Client: My target is a sigma 54 modulation protein / S30EA ribosomal protein from the Microgenomates group: MGIMELVMRIGFLWSGLDNKKERREGVVRKRLMSLGRLLSNFSKESQRARVGIYKRERWGYRVKFEMELPGKKIFAEGKGKDLIKTVVEVREKVKRQIKGHVERLRGN

My starting nanobody, numbered sequentially along the chain, is: QVQLQESGGGLVQAGGSLRLSCAASGSTSSIYTMGWYRQAPGKQRELVAVIGGKGILYADSVKGRFTISRDNAKNTVYLQMDSLRPEDTAVYYCNAIDRYNYDTWYWGQGTQVTVSS

In silico complex, binder last:
Amino acid sequence: MGIMELVMRIGFLWSGLDNKKERREGVVRKRLMSLGRLLSNFSKESQRARVGIYKRERWGYRVKFEMELPGKKIFAEGKGKDLIKTVVEVREKVKRQIKGHVERLRGN
Amino acid sequence: QVQLQESGGGLVQAGGSLRLSCAASGSTSSIYTMGWYRQAPGKQRELVAVIGGKGILYADSVKGRFTISRDNAKNTVYLQMDSLRPEDTAVYYCNAIDRYNYDTWYWGQGTQVTVSS
């Protein structure tokens, strides 16, 4: 209950994944939770993400992540055949953007 | 194109409070984020707080003692500084970050805050 709510995207957008079990939302959410450590100094309102997950018949998945932080909007996306691997790839792009942004705000 | 004007600085005893204001003028529709930085003599300018987009970021050293707020109708950002300490002594600069180019930052001329023990 604790820190899970600080990062969590309340607004998942699912396209092409009507069966909730196929979404694996709990697993996806868990993989994204690690971002919360990078956001601890931002206010609660900043700790909201929107995550769109789109299944493509021939190509697999597209994952889009967006978050509005003071000073910058964060956006990342990725495509892949494995949902969880694609989510992790996008998470890593987001992590780099957040780290760079925080360094810019604090040191520059 | 954006001009920032700080006010509210001064001399205050430790444990006291001050409220800084910063009014923006000019092309204010281009502002995404406003905030406060400070610079003590011989030190680098450091983040105090920023507000904009969704939410707020505070520096660890001021969290719980300082509160940033914004009046969008007046294009004004405020910094309420409570429980002031001598190490908070610095020139405080208002800052704004452009909506269309996050590398474009605007600065005020600064206002002195001096906290005596």

What does the site look like?

Consultant: The nanobody's CDR2 follows the target's Asn41 to Ser46, with backbone hydrogen bonds to Ser43 and Ser46. CDR1 meets the target's Leu69 to Lys73, while CDR3 and the framework cover the helix bearing Arg104, Leu105 and Arg106. All structures here are models, and every binding outcome is a prediction from a modeled interface, not a measurement.

Client: How does the binder's Ile56Val fare in the first trial?

Consultant: Predicted binding is reduced. Ile56 hydrogen-bonds through its backbone to the target's Ser43, and the valine variant cannot be placed reliably. Valine has the same backbone groups, so its shorter side chain may be the cost.

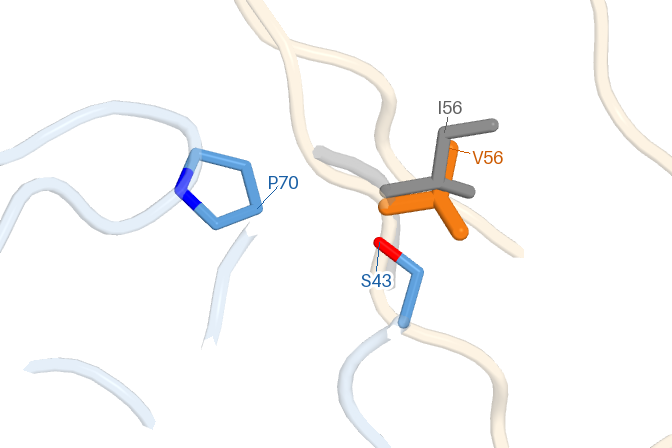
Ile56Val near the target's Ser43 and Pro70, with the old side chain gray, the new one orange and target residues blue. Each close-up shows one of several predicted models, with close polar atoms joined by dashes; some don't hold up in repeat predictions, and the text doesn't count them.

Client: What about Gly55Ser?

Consultant: It underperforms in silico. Gly55 grazes the target's Ser43, Glu45, Ser46 and Pro70, and with serine the binding mode is uncertain. Glycine allows close approaches and unusual backbone angles, and this loop may need either.

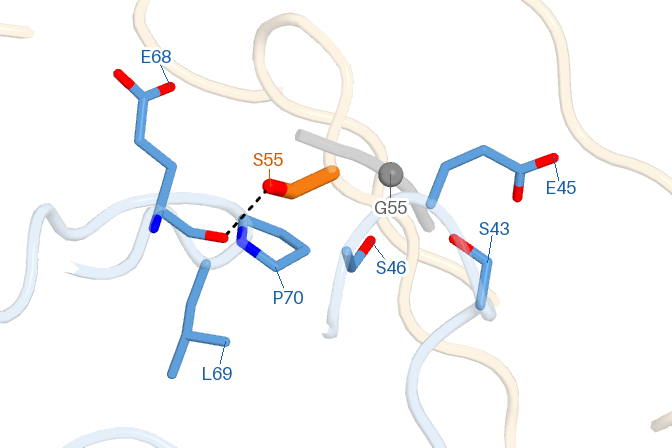
Gly55Ser amid the target's Ser43, Glu45, Ser46 and Pro70.

Client: And Gly52Val?

Consultant: Predicted affinity decreases sharply. Gly52 sits lightly against the target's Leu69 and Pro70. The variant has no dependable model, but a branched side chain plausibly crowds that spot.

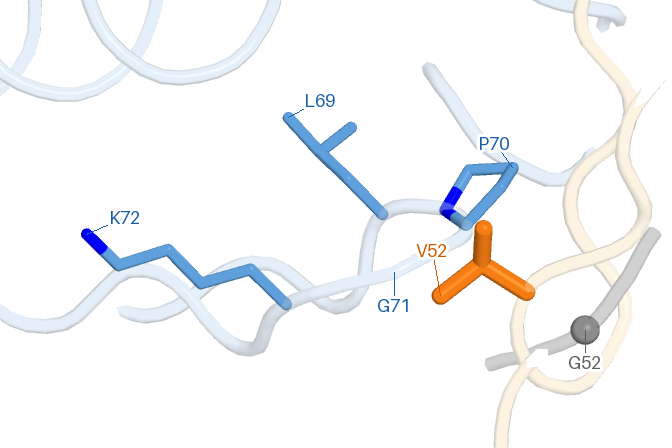
Gly52Val, overlaid on the earlier pose, by the target's Leu69 and Pro70.

Client: What does Gly53Ser+Gly55Ala do?

Consultant: The pair is predicted to bind worse. Gly53 skims the target's Glu68 and Leu69, and replacing both glycines leaves the docking unresolved. The loop may lose room or flexibility, though neither change can be blamed individually.

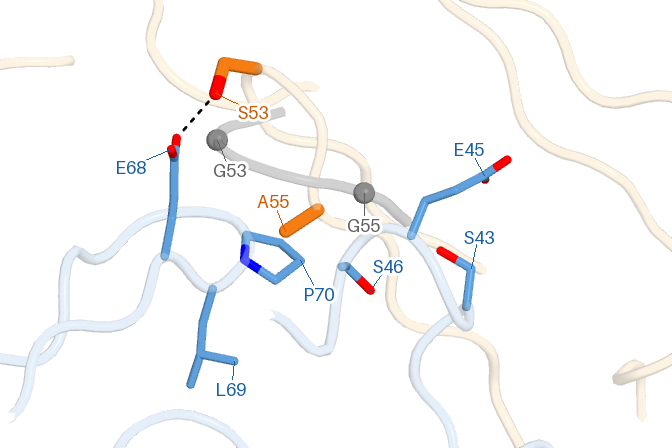
Gly53Ser+Gly55Ala near the target's Ser46, Glu68, Leu69 and Pro70.

Client: How about Ile56Leu+Tyr58Ile?

Consultant: Predicted binding is improved, and this becomes the baseline. Leu56 keeps the backbone bonds to the target's Ser43 and adds packing against it. Ile58, like the tyrosine, only brushes the target's Asn41. Since the changes arrive together, the credit cannot be divided.

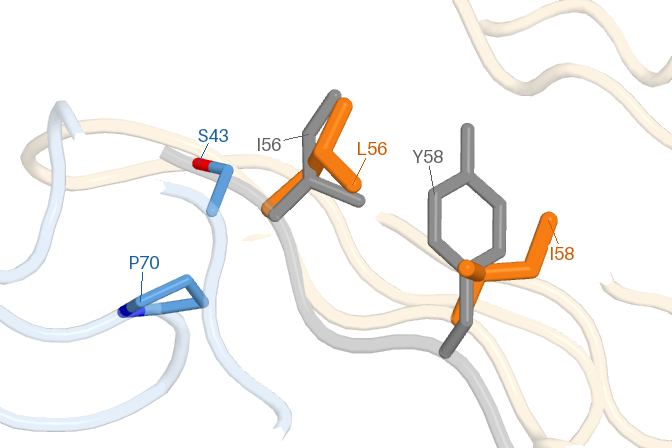
Ile56Leu+Tyr58Ile with the target's Ser43 and Pro70.

Client: What happens with Thr33Ile?

Consultant: Predicted affinity decreases. Thr33 rests against the target's Gly71 and hydrogen-bonds to its backbone, whereas isoleucine has no hydroxyl and makes only glancing contact. The binder's Tyr32 and Lys54 also lose hydrogen bonds, and new ones to the target's Ser40 and Asn41 apparently do not compensate.

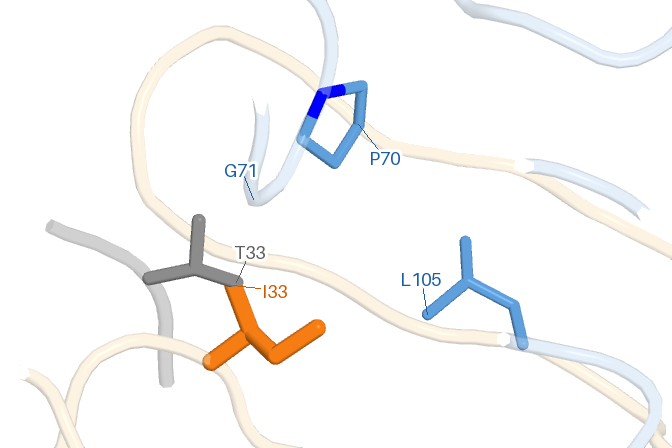
Thr33Ile facing the target's Pro70, Gly71 and Leu105.

Client: And Leu56Ala?

Consultant: It is predicted to bind worse. Alanine keeps the backbone bonds to the target's Ser43 and adds one to Ser46, but leucine's packing is gone, and the binder's Tyr32, Thr33 and Lys54 lose hydrogen bonds. As with valine, a smaller side chain may seat the loop less well.

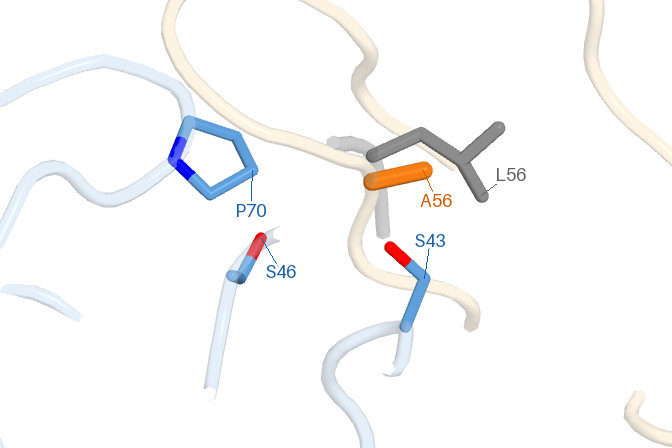
Leu56Ala beside the target's Ser43, Ser46 and Pro70.

Client: What does Gly55Asp give?

Consultant: Predicted binding is greatly reduced. Glycine's light contacts give way to a complex that cannot be modeled with confidence. Aspartate adds bulk, and its charge near the target's Glu45 and Glu68 may worsen matters.

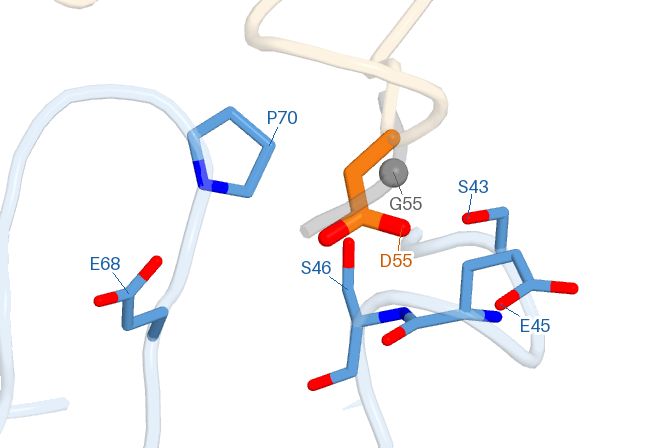
Gly55Asp near the target's Glu45, Ser46, Glu68 and Pro70.

Client: How does Leu57Phe compare?

Consultant: It outperforms the baseline in silico and is carried forward. Leucine lies against the target's Asn41 and Phe42, and the larger ring also reaches Val102, probably filling a hydrophobic patch more fully. The binder's Ile58 gains backbone bonds to Asn41, while Thr33 trades its hydrogen bond to the target's Gly71 for contact with Pro70.

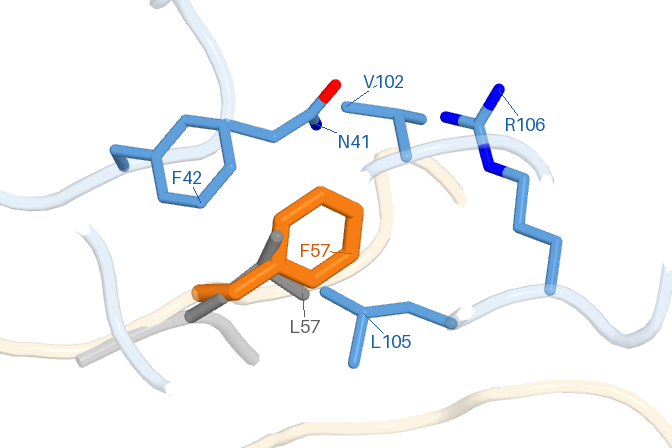
Leu57Phe with the target's Asn41, Phe42 and Val102.

Client: What about Leu56Ile+Phe57Ser?

Consultant: This is predicted to bind far worse, and no reliable arrangement emerges. A small polar serine is unlikely to replace the ring against the target's Phe42 and Val102, although this trial cannot separate the two changes.

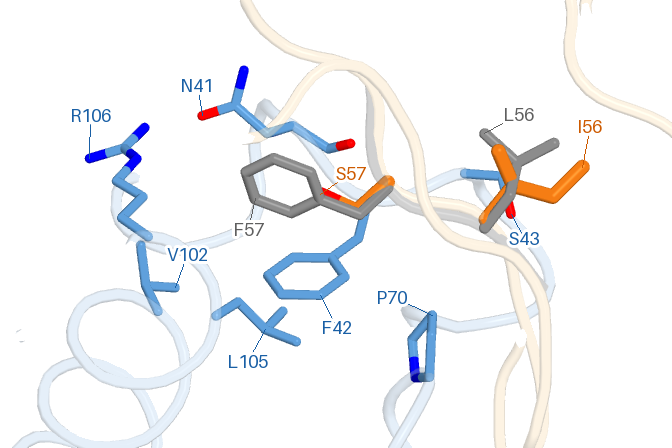
Leu56Ile+Phe57Ser, overlaid on the earlier pose, near the target's Phe42, Ser43 and Val102.

Client: And Gly52His?

Consultant: Predicted affinity decreases. Where glycine just grazes the target's Pro70, histidine presses against it and hydrogen-bonds to Glu68. But the binder's Tyr32 and Thr33 lose packing, and Lys54 loses its bond to the target's Ser46, suggesting that the ring displaces its neighbors.

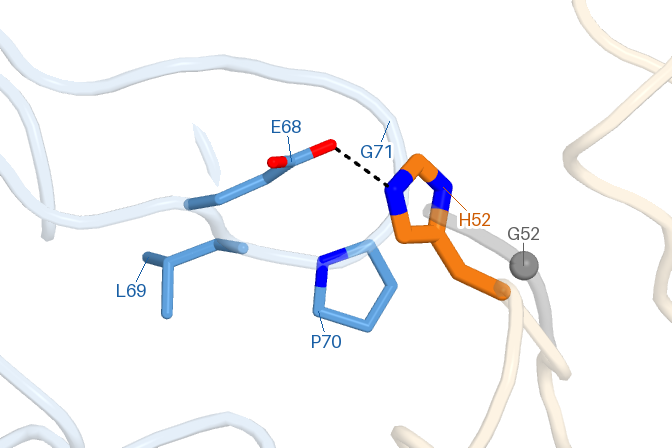
Gly52His by the target's Glu68 and Pro70.

Client: How does Gly55Leu do?

Consultant: It underperforms by a wide margin in silico. Leucine contacts the target's Glu45, Ser46 and Glu68 to Pro70 far more than glycine does, yet the binder's Lys54 lets go of Ser46 and Glu68. The added contacts seem to reflect crowding.

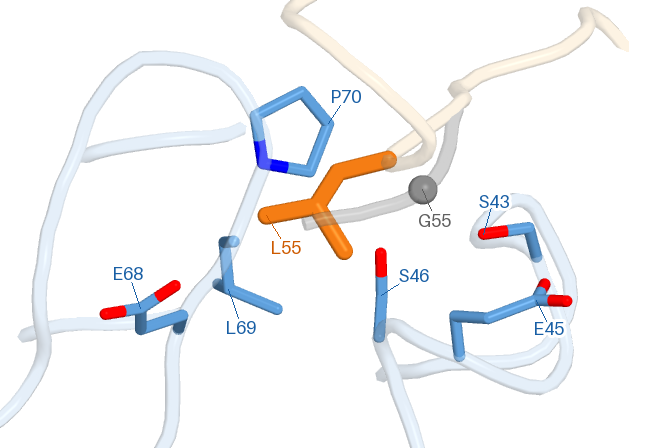
Gly55Leu among the target's Glu45, Ser46, Glu68, Leu69 and Pro70.

Client: What does Gly52Val do on the present baseline?

Consultant: Predicted binding is again greatly reduced. Valine now leans on the target's Pro70, and the binder's Lys54 shifts from the target's Ser46 and Glu68 to Glu45. That supports the idea that bulk here disturbs the loop.

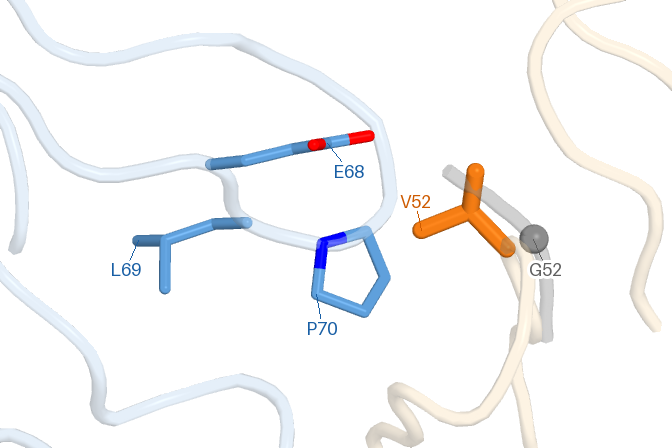
Gly52Val beside the target's Glu68, Leu69 and Pro70.

Client: And Tyr32Leu?

Consultant: Predicted binding is essentially unchanged, so the baseline keeps tyrosine. Leucine still meets the target's Gly71 but no longer Lys72, and the salt bridge from the binder's Asp103 to the target's Arg104 disappears. The contacts do not explain why this costs so little.

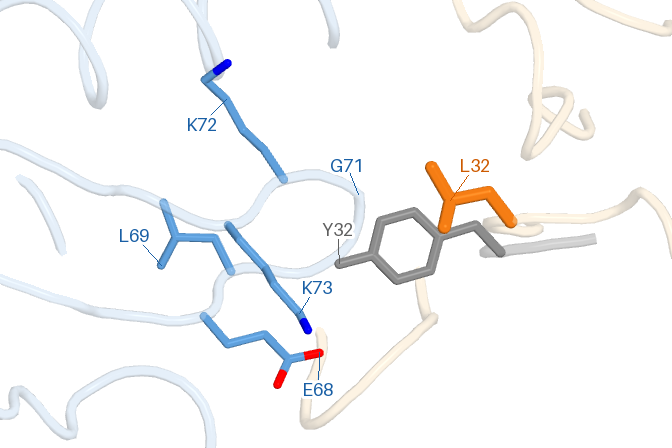
Tyr32Leu near the target's Gly71 and Lys72.

Client: What about Ile97Thr?

Consultant: Predicted affinity increases, and the change joins the baseline. Isoleucine scarcely reaches the target's Leu105, and threonine has no consistent target contact. However, the binder's Tyr102 gains a hydrogen bond to the target's Arg104, and Tyr37 settles against the target's Asn108. The benefit is probably indirect, perhaps through how CDR3 sits.

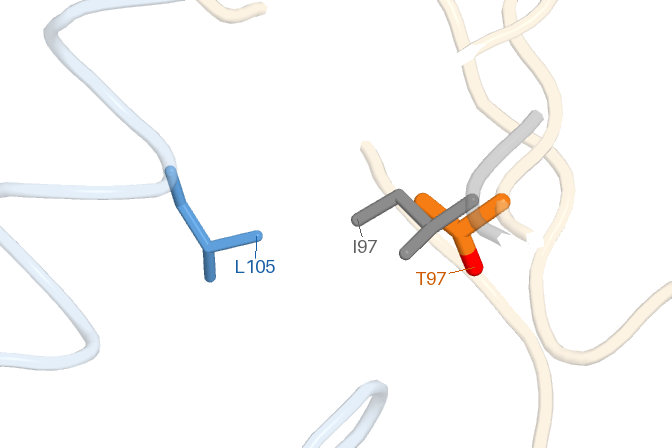
Ile97Thr near the target's Leu105.

Client: How does Gly55Asn+Ile58Asp fare?

Consultant: It is predicted to bind much worse. Ile58 bonds through its backbone to the target's Asn41, but the variant's placement is too uncertain to read contacts from. The result fits the other Gly55 replacements, though aspartate may contribute too.

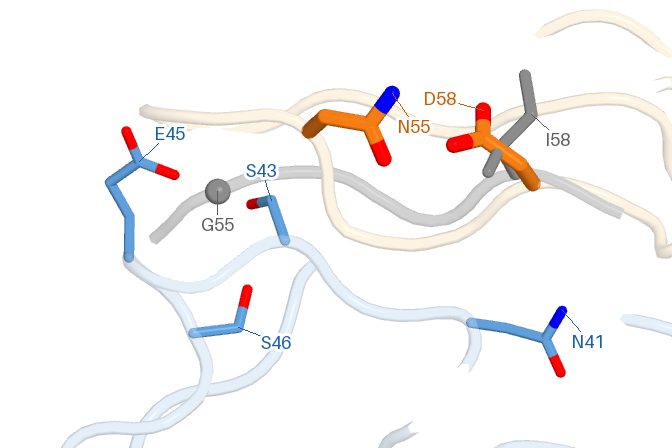
Gly55Asn+Ile58Asp, overlaid on the earlier pose, with the target's Asn41, Ser43, Glu45 and Ser46.

Client: And Leu56Ile alone?

Consultant: Predicted affinity stays about level, and leucine is retained. Isoleucine keeps the backbone bonds to the target's Ser43, though packing there and some contacts of the binder's Lys54 and Trp105 fade. Either side chain seems adequate, which points to Phe57Ser as the main cost in the earlier pair.

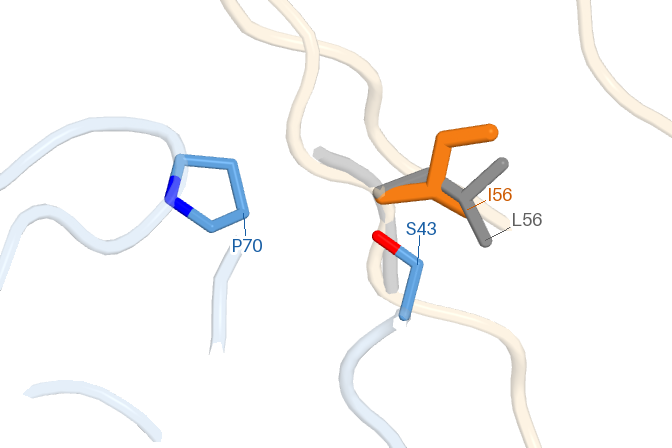
Leu56Ile beside the target's Ser43 and Pro70.

Client: Which design is best overall?

Consultant: The one carrying Ile56Leu+Leu57Phe+Tyr58Ile+Ile97Thr. It is predicted to bind far better than the start, with moderate confidence in the modeled interface. Its sequence is: QVQLQESGGGLVQAGGSLRLSCAASGSTSSIYTMGWYRQAPGKQRELVAVIGGKGLFIADSVKGRFTISRDNAKNTVYLQMDSLRPEDTAVYYCNATDRYNYDTWYWGQGTQVTVSS

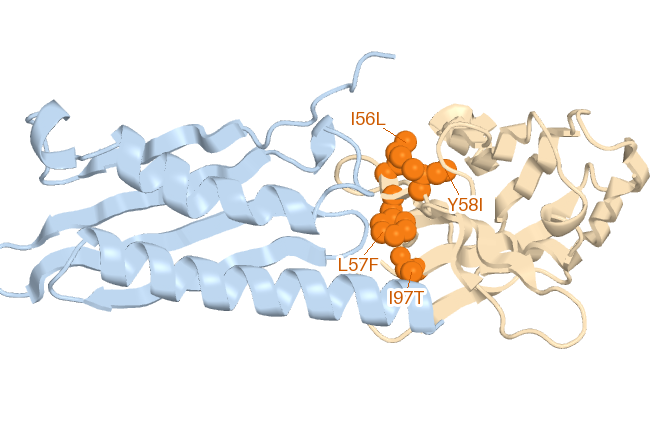
The final complex, with the target pale blue, the binder pale orange and side chains that differ from the start as orange spheres.

Client: So what does this target want from a binder?

Consultant: The predictions favor a CDR2 that lies close along the target's Asn41 to Ser46, held by backbone hydrogen bonds from the binder's residues 54, 56 and 58. They favor leucine or isoleucine at 56 and a large hydrophobic ring at 57, against the target's Phe42 and Val102. Threonine is preferred over isoleucine at 33 and 97, while 32 accepts tyrosine or leucine. On the other flank, the binder's Tyr102 and Asp103 offer polar partners to the target's Arg104, and Tyr37, Leu47 and Trp105 cover the target's Leu105 to Asn108, though none of these binder residues is varied.

The predictions argue against small side chains at 56 or 57 and, above all, against replacing Gly52 or Gly55, where even changes that add contacts lower predicted affinity.